# Substitutions in a minibinder against a Pseudoalteromonas DUF695 protein

The binder covers a helix and a neighbouring strand edge on its target, a DUF695 domain-containing protein from Pseudoalteromonas. This surface combines nonpolar side chains, charged groups and exposed backbone. The 81-residue minibinder meets it with its second strand and first helix.

Target sequence, possibly one domain of the protein: MKIPAANSAPWNIAESDNGGMPRLIRYRTDLAPFIANSDYPQRLVIIWEYDADNLNGMPSTEQSETMKCFENALDATLDSDRLAVLSLVFTCNGSREWHYYINRVDEVGLRINTALSEFPKLPIHLQVENDPEWEQISLVYQICGV

Starting binder: MRFYLKIERKGEVLTEFTLRPSPREFISILRSFHNSISERYPLSSVIRVIIENIDLREIIEVDLTLEEFGELIRELEEAEQ

Here is the predicted structure of the unmutated complex.
């Protein structure tokens, strides 16, 4: 069974409280059949730090528009052959995180850099975590009743 | 253990990220990058490899040909036997 494309997937938004700050969770709802898929044992987290000098910790409209262009560029290069599967996006307190389940760290790393060559230097950093059981998306599903 | 990896060629970043591998996993990741980069560039190409063991505060920054990088990875693989 093939993992569906992110751009045609059903997405939900949930909000939680994180130490008095709102935390938005944007997540796709179609990954339950694929949890712990052995081809995707690692999770790439791309962390974008932005200046959110307000009580709600959310990005400005301009920052959100740039983030959308960034997300579209990554989707175009990573999702077409399912090299990386975007599962969820957290937004809280000056930080937005894109979580991808990935099958090849080497090719993902090289493609991301190429895809972002047209962008100015973005305030991002990349982390790779082992998550063979897909615990992160599973936790979101438990919390949100999926 | 947290590692930072950055690989550059001719001043351009090819990849840069932090990860939490076992030692064997880290060596395997380096091998995978060597394989993928070697598909794009001849073995005589020079790359800069920056590796930081964040937990131990140890950093290595070296310029290597892809051939020399492959030799370094082979030595690391042998040391983990």
């Amino acid at each position: 069974m093939k993992i569906p494309a992110a751009n045609s997937a059903p997405w939900n938004i949930a909000e939680s409280d994180n130490g008095g700050m709102p935390r938005l969770i944007r997540y796709r709802t179609d990954l339950a059949p694929f949890i712990a898929n052995s081809d995707y044992p690692q999770r790439l987290v791309i962390i974008w730090e932005y200046d959110a000098d307000n009580l709600n910790g959310m990005p400005s409209t301009e920052q959100s528009e740039t983030m959308k262009c960034f997300e579209n560029a990554l989707d175009a290069t990573l999702d077409s052959d399912r090299l990386a599967v975007l599962s969820l996006v957290f937004t809280c307190n000056g930080s937005r995180e894109w979580h991808y389940y990935i099958n090849r760290v080497d090719e993902v790393g090289l493609r991301i850099n190429t895809a972002l060559s047209e962008f100015p230097k973005l305030p991002i950093h990349l982390q790779v975590e082992n998550d063979p059981e897909w615990e992160q998306i599973s936790l979101v599903y438990q919390i949100c009743g999926v | 253990m947290r590692f930072y990896l950055k690989i550059e060629r001719k001043g351009e970043v090819l990849t840069e990220f932090t990860l939490r591998p076992s030692p064997r996993e880290f060596i395997s990741i380096l091998r995978s990058f060597h394989n993928s980069i070697s598909e794009r560039y001849p073995l005589s190409s020079v790359i800069r490899v920056i590796i930081e063991n964040i937990d131990l505060r140890e950093i290595i920054e070296v310029d290597l040909t892809l051939e020399e990088f492959g030799e370094l990875i082979r030595e690391l693989e042998e040391a983990e036997q």

All structures and binding outcomes here are computed by a model rather than measured. Each variant is made from, and compared with, the best design so far, called the parent. Substitutions are always in the binder.

## 1. S32D+I37L

In the binder's helix, Ser32 rests against target Asp106 and Ile37 against target Leu110. With both replaced, the variant ranks higher and becomes the parent. Each new residue keeps the same partner, although Asp32 brings like charges together. Leucine may fit Leu110 better, but neither substitution is tested alone.

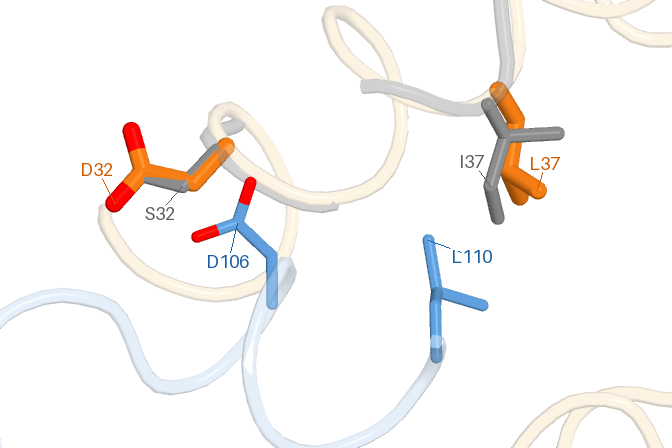
S32D+I37L beside target Asp106 and Leu110, with old side chains gray, new ones orange and target residues blue. Here and below, any dashes link polar atoms that lie close in one sampled model; the text follows the consensus of the predictions, so the two can differ.

## 2. F33H

Phe33, in the same helix, lies against target Val105, Asp106 and Leu110. Predicted affinity falls sharply with histidine, and the parent stays. The model cannot place this variant reliably; a smaller, polar ring probably suits the largely nonpolar patch poorly.

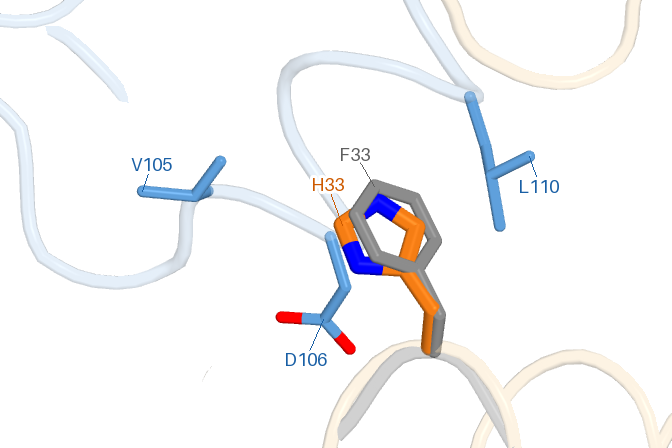
F33H laid onto the parent's pose, with target Val105, Asp106 and Leu110.

## 3. R20A

Arg20, on the binder's strand, forms a salt bridge with target Glu129. Alanine leaves the ranking about the same and is not carried forward. It only grazes target Val128, Glu129 and Asn130, so the salt bridge appears to contribute little.

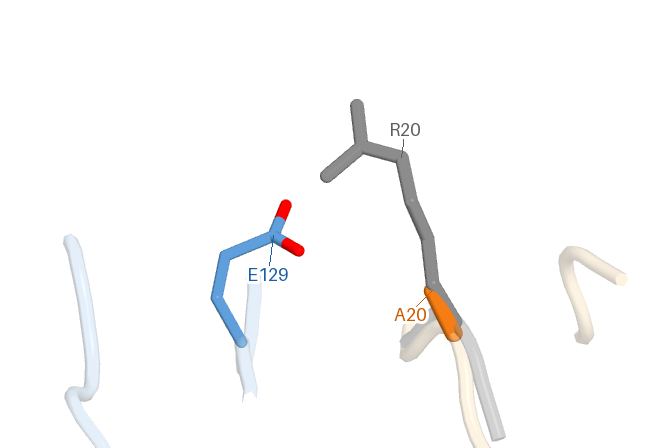
R20A beside target Glu129.

## 4. T15Q

Strand residue Thr15 sits against Gly109 of the target helix. By the model, the glutamine variant is less likely to bind, so threonine stays. Gln15 still meets Gly109 and adds a hydrogen bond to the target backbone at Asp106. Nearby contacts rearrange, however, and binder Phe33 and Leu37 lose target Leu110, suggesting that the longer side chain shifts the binder.

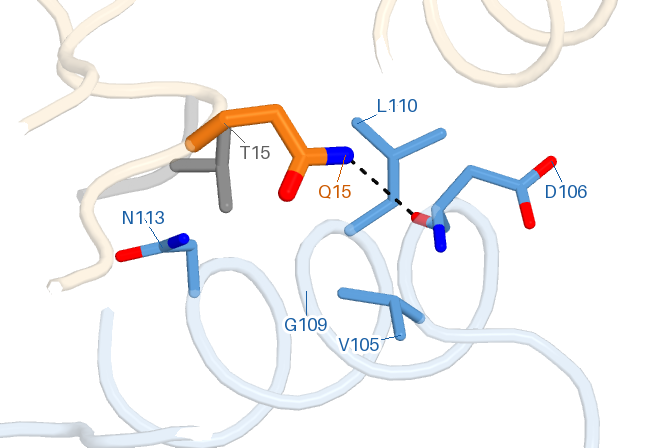
T15Q with target Val105, Asp106, Gly109, Leu110 and Asn113.

## 5. E16L+D32K

Glu16 on the strand has marginal contact with target Leu126, while Asp32 on the helix adjoins target Asp106. The variant ranks far lower and is dropped. Lysine might be expected to complement Asp106, but no dependable pose emerges to explain the result or show which substitution is responsible.

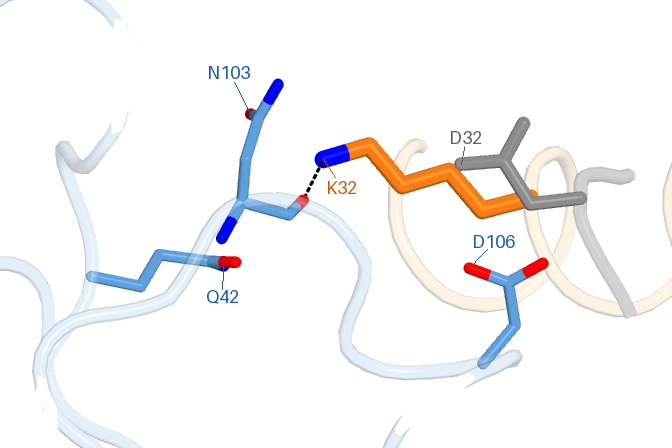
D32K with target Gln42, Asn103 and Asp106.

## 6. F17M

Phe17 reaches from the strand to target Val105, Leu126 and Val128. With methionine, predicted affinity rises greatly, giving a new parent. Met17 keeps Val105 and Leu126, while binder Arg20 gains a backbone hydrogen bond with target Val128 and contact with Glu129. A flexible side chain may fill this space while letting the strands pair more closely than a rigid ring allows.

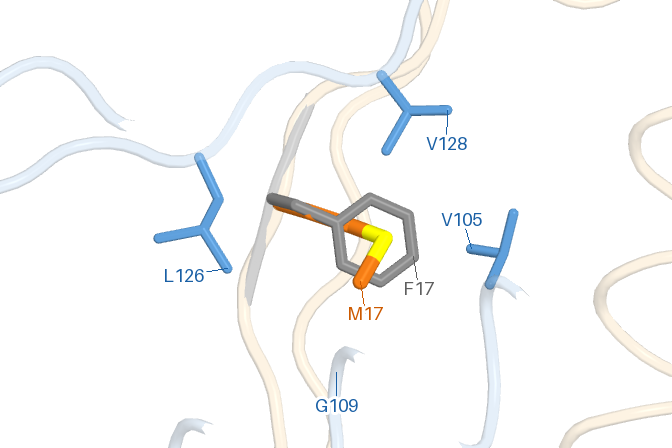
F17M among target Val105, Gly109, Leu126 and Val128.

## 7. F33H

In the parent carrying Met17, Phe33 still covers target Val105, Asp106 and Leu110. Histidine again ranks far lower and is discarded. The binder's placement is once more uncertain, which suggests that the need for nonpolar bulk here persists despite the altered strand.

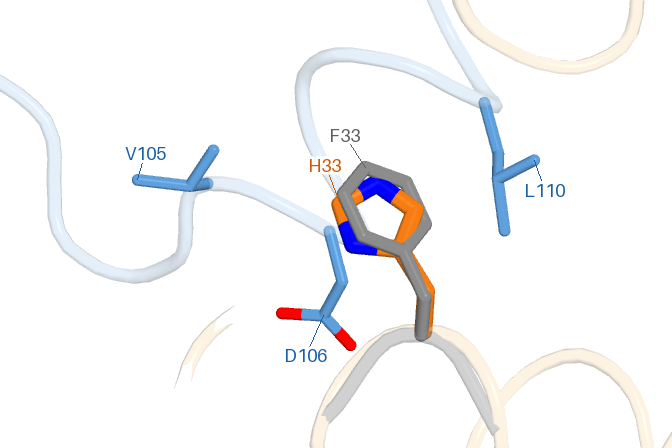
F33H superimposed on the parent's pose, near target Val105, Asp106 and Leu110.

## 8. L14V+M17L

Along the strand, Leu14 brushes target Gly109, Leu110 and Asn113, and Met17 contacts target Val105 and Leu126. Predicted affinity falls, leaving the parent unchanged. Val14 remains peripheral, whereas Leu17 keeps Leu126 but loses Val105. Branched leucine may lack methionine's reach, although an effect of L14V cannot be excluded.

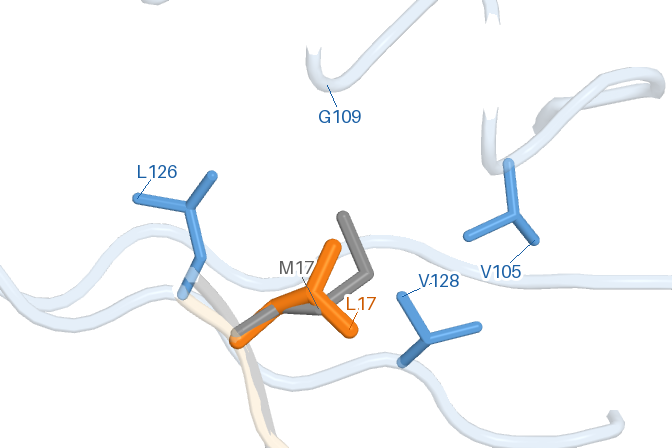
M17L with target Val105, Gly109, Leu126 and Val128.

## 9. T18I+L37V

Thr18 pairs through backbone hydrogen bonds with target Leu126 and Val128, and Leu37 leans on target Leu110. The model finds this combination much less likely to bind, and it is set aside. No reliable complex is predicted. Valine is shorter than leucine and less favorable in helices, which could matter, but this variant cannot separate the substitutions.

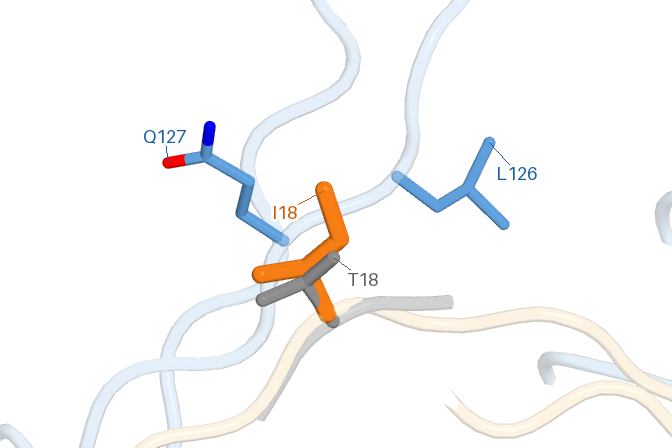
T18I laid onto the parent's pose, beside target Leu126 and Gln127.

## 10. D32N

Asp32 holds its negative charge against target Asp106. Its neutral counterpart, asparagine, ranks about level, so aspartate remains. Asn32 preserves the contact without the like charge, implying that repulsion here costs little.

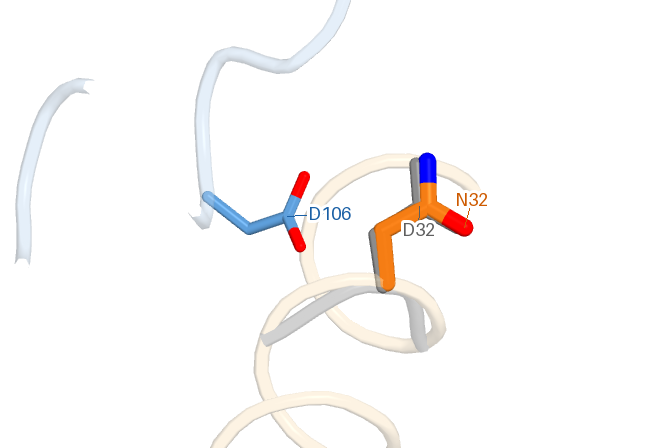
D32N beside target Asp106.

## 11. F33R

Arginine replaces the Phe33 ring that touches target Val105, Asp106 and Leu110. A steep fall in predicted affinity follows, and Phe33 is retained. The model settles on no trustworthy pose. Despite the acidic residues nearby, arginine, like histidine, probably cannot replace the nonpolar packing.

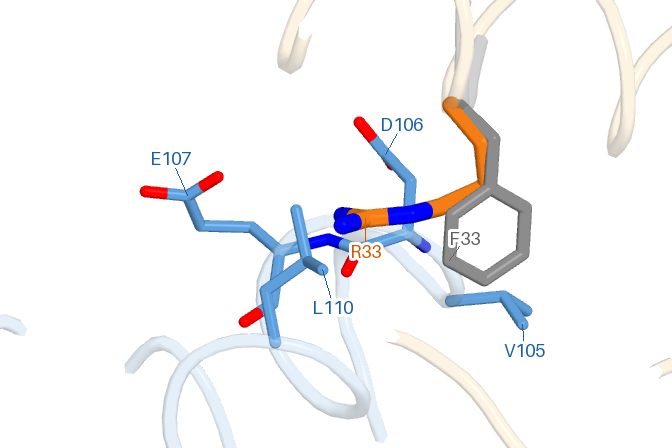
F33R overlaid on the parent's pose, with target Val105, Asp106, Glu107 and Leu110.

## 12. T15F

Thr15, which faces target Gly109, becomes phenylalanine. This variant ranks far below the parent and is not kept. Phe15 touches target Val105 as well as Gly109, but among other rearrangements, binder Met17 and Phe33 both lose Val105. Together with T15Q, this suggests that a large side chain here, whether polar or not, displaces its neighbours.

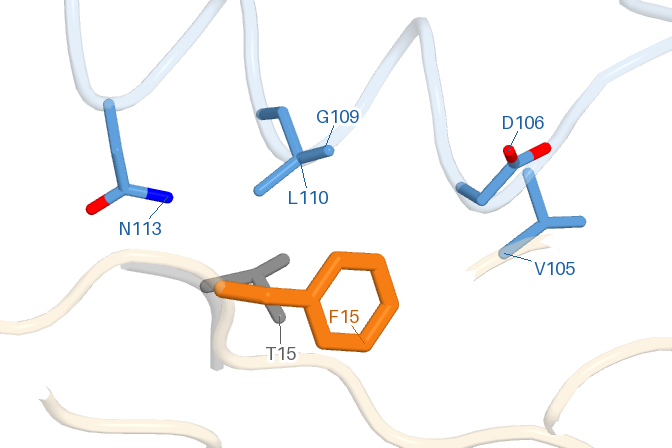
T15F with target Val105, Asp106, Gly109, Leu110 and Asn113.

## 13. E25Q

Glu25, in the binder's helix, hydrogen-bonds to target Asn130. Glutamine makes binding more likely, by the model, and is carried forward. The bond to Asn130 persists, while binder Ser36 loses its bond to target Arg104. These contacts do not explain the gain, though removing a negative charge near an acidic surface may help.

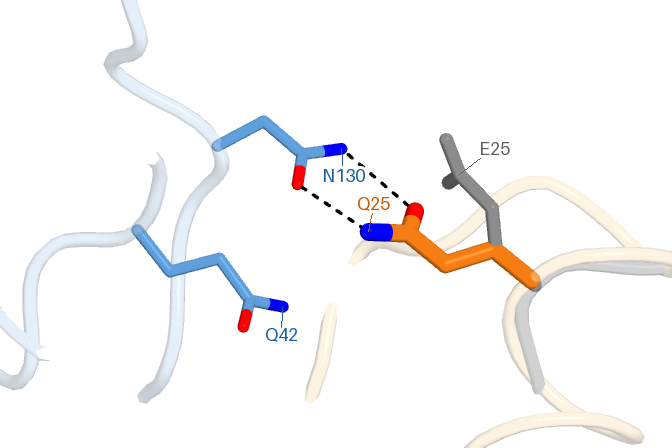
E25Q with target Gln42 and Asn130.

## 14. P21M

Pro21, on the strand, has no consistent contact with the target. Predicted affinity rises with methionine, and this variant becomes the parent. Met21 lightly touches target Val128 and Asn130, and binder Ser36 regains its bond to target Arg104. With so little direct contact, the benefit may come from releasing proline's constraint on the backbone.

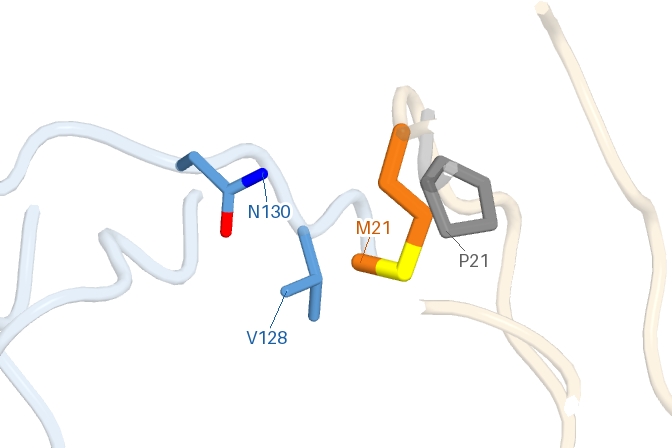
P21M beside target Val128 and Asn130.

## 15. T18I

Thr18, whose backbone pairs with target Leu126 and Val128, is now replaced alone. The ranking is essentially unchanged, and threonine stays. Ile18 makes the same backbone bonds, as befits another β-branched residue suited to strands. This points to L37V, or the combination, as the cause of the fall in variant 9, although the parent has since changed.

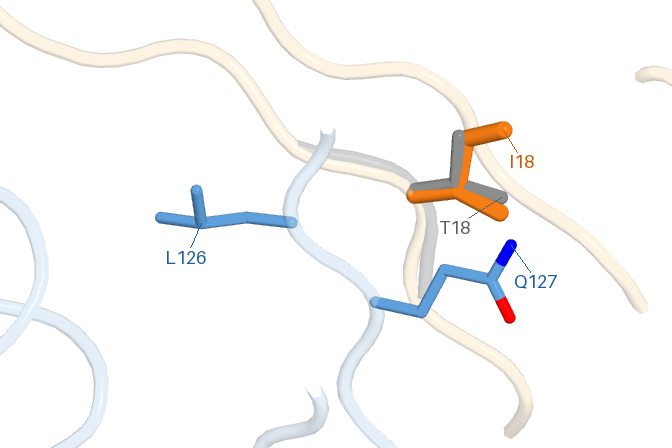
T18I beside target Leu126 and Gln127.

## 16. L19Y+S36R

Leu19 on the strand contacts target Val128, and Ser36 on the helix hydrogen-bonds to target Arg104, Asp106 and Glu107. Predicted affinity falls greatly, so the parent stands. Tyr19 adds contact with target Val105. Arg36 reaches target Leu110 and forms salt bridges with Asp106 and Glu107, but approaches the positive Arg104. Meanwhile, binder Met17 loses Val105 and binder Arg40 loses its salt bridge to Glu107. The larger residues seem to compete with existing contacts, though neither can be blamed alone.

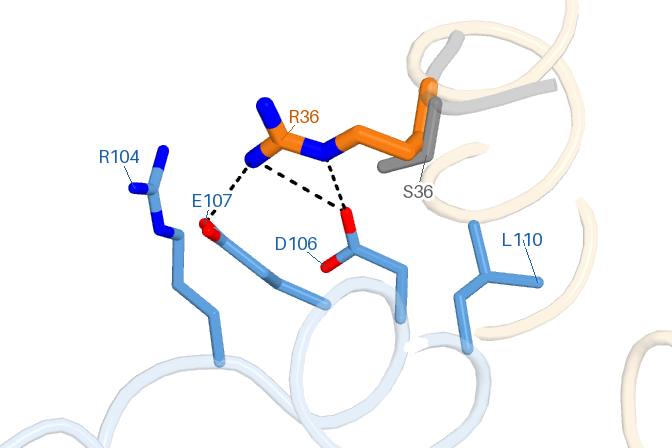
S36R with target Arg104, Asp106, Glu107 and Leu110.

## The final design and the target's preferences

The best design overall is variant 14, which carries F17M+P21M+E25Q+S32D+I37L and ranks far above the start, with a confidently predicted interface.

Final binder: MRFYLKIERKGEVLTEMTLRMSPRQFISILRDFHNSLSERYPLSSVIRVIIENIDLREIIEVDLTLEEFGELIRELEEAEQ

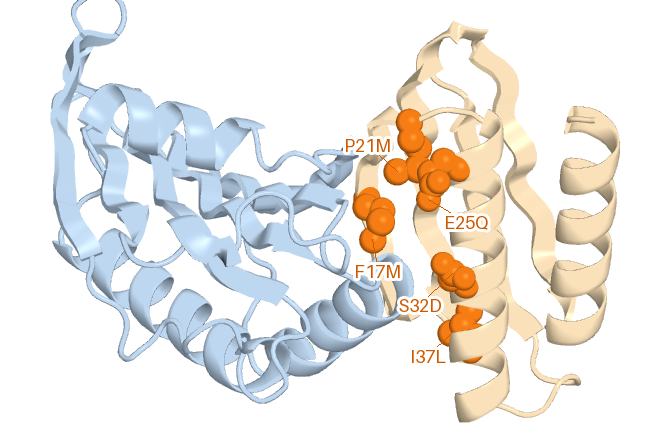
The final complex, with the target pale blue, the binder pale orange and side chains that differ from the start as orange spheres.

The predictions favor a binder whose strand pairs with target Leu126 and Val128 through the backbone at positions 18 and 20, where the tested side-chain changes alone matter little. They prefer flexible, nonpolar methionine at 17, against target Val105 and Leu126, and methionine over proline at 21. Opposite target Gly109, position 15 does best with compact threonine.

On the binder's helix, they favor phenylalanine at 33 over target Val105 and Leu110, and neutral glutamine at 25 beside target Asn130. Position 32 accepts aspartate or asparagine. Binder Leu19, Ser36, Leu37 and Arg40 also support the modelled interface, though none is varied alone. The predictions argue against polar or charged residues at 33, bulk at 15, and enlarging 19 and 36 together, even when that adds salt bridges.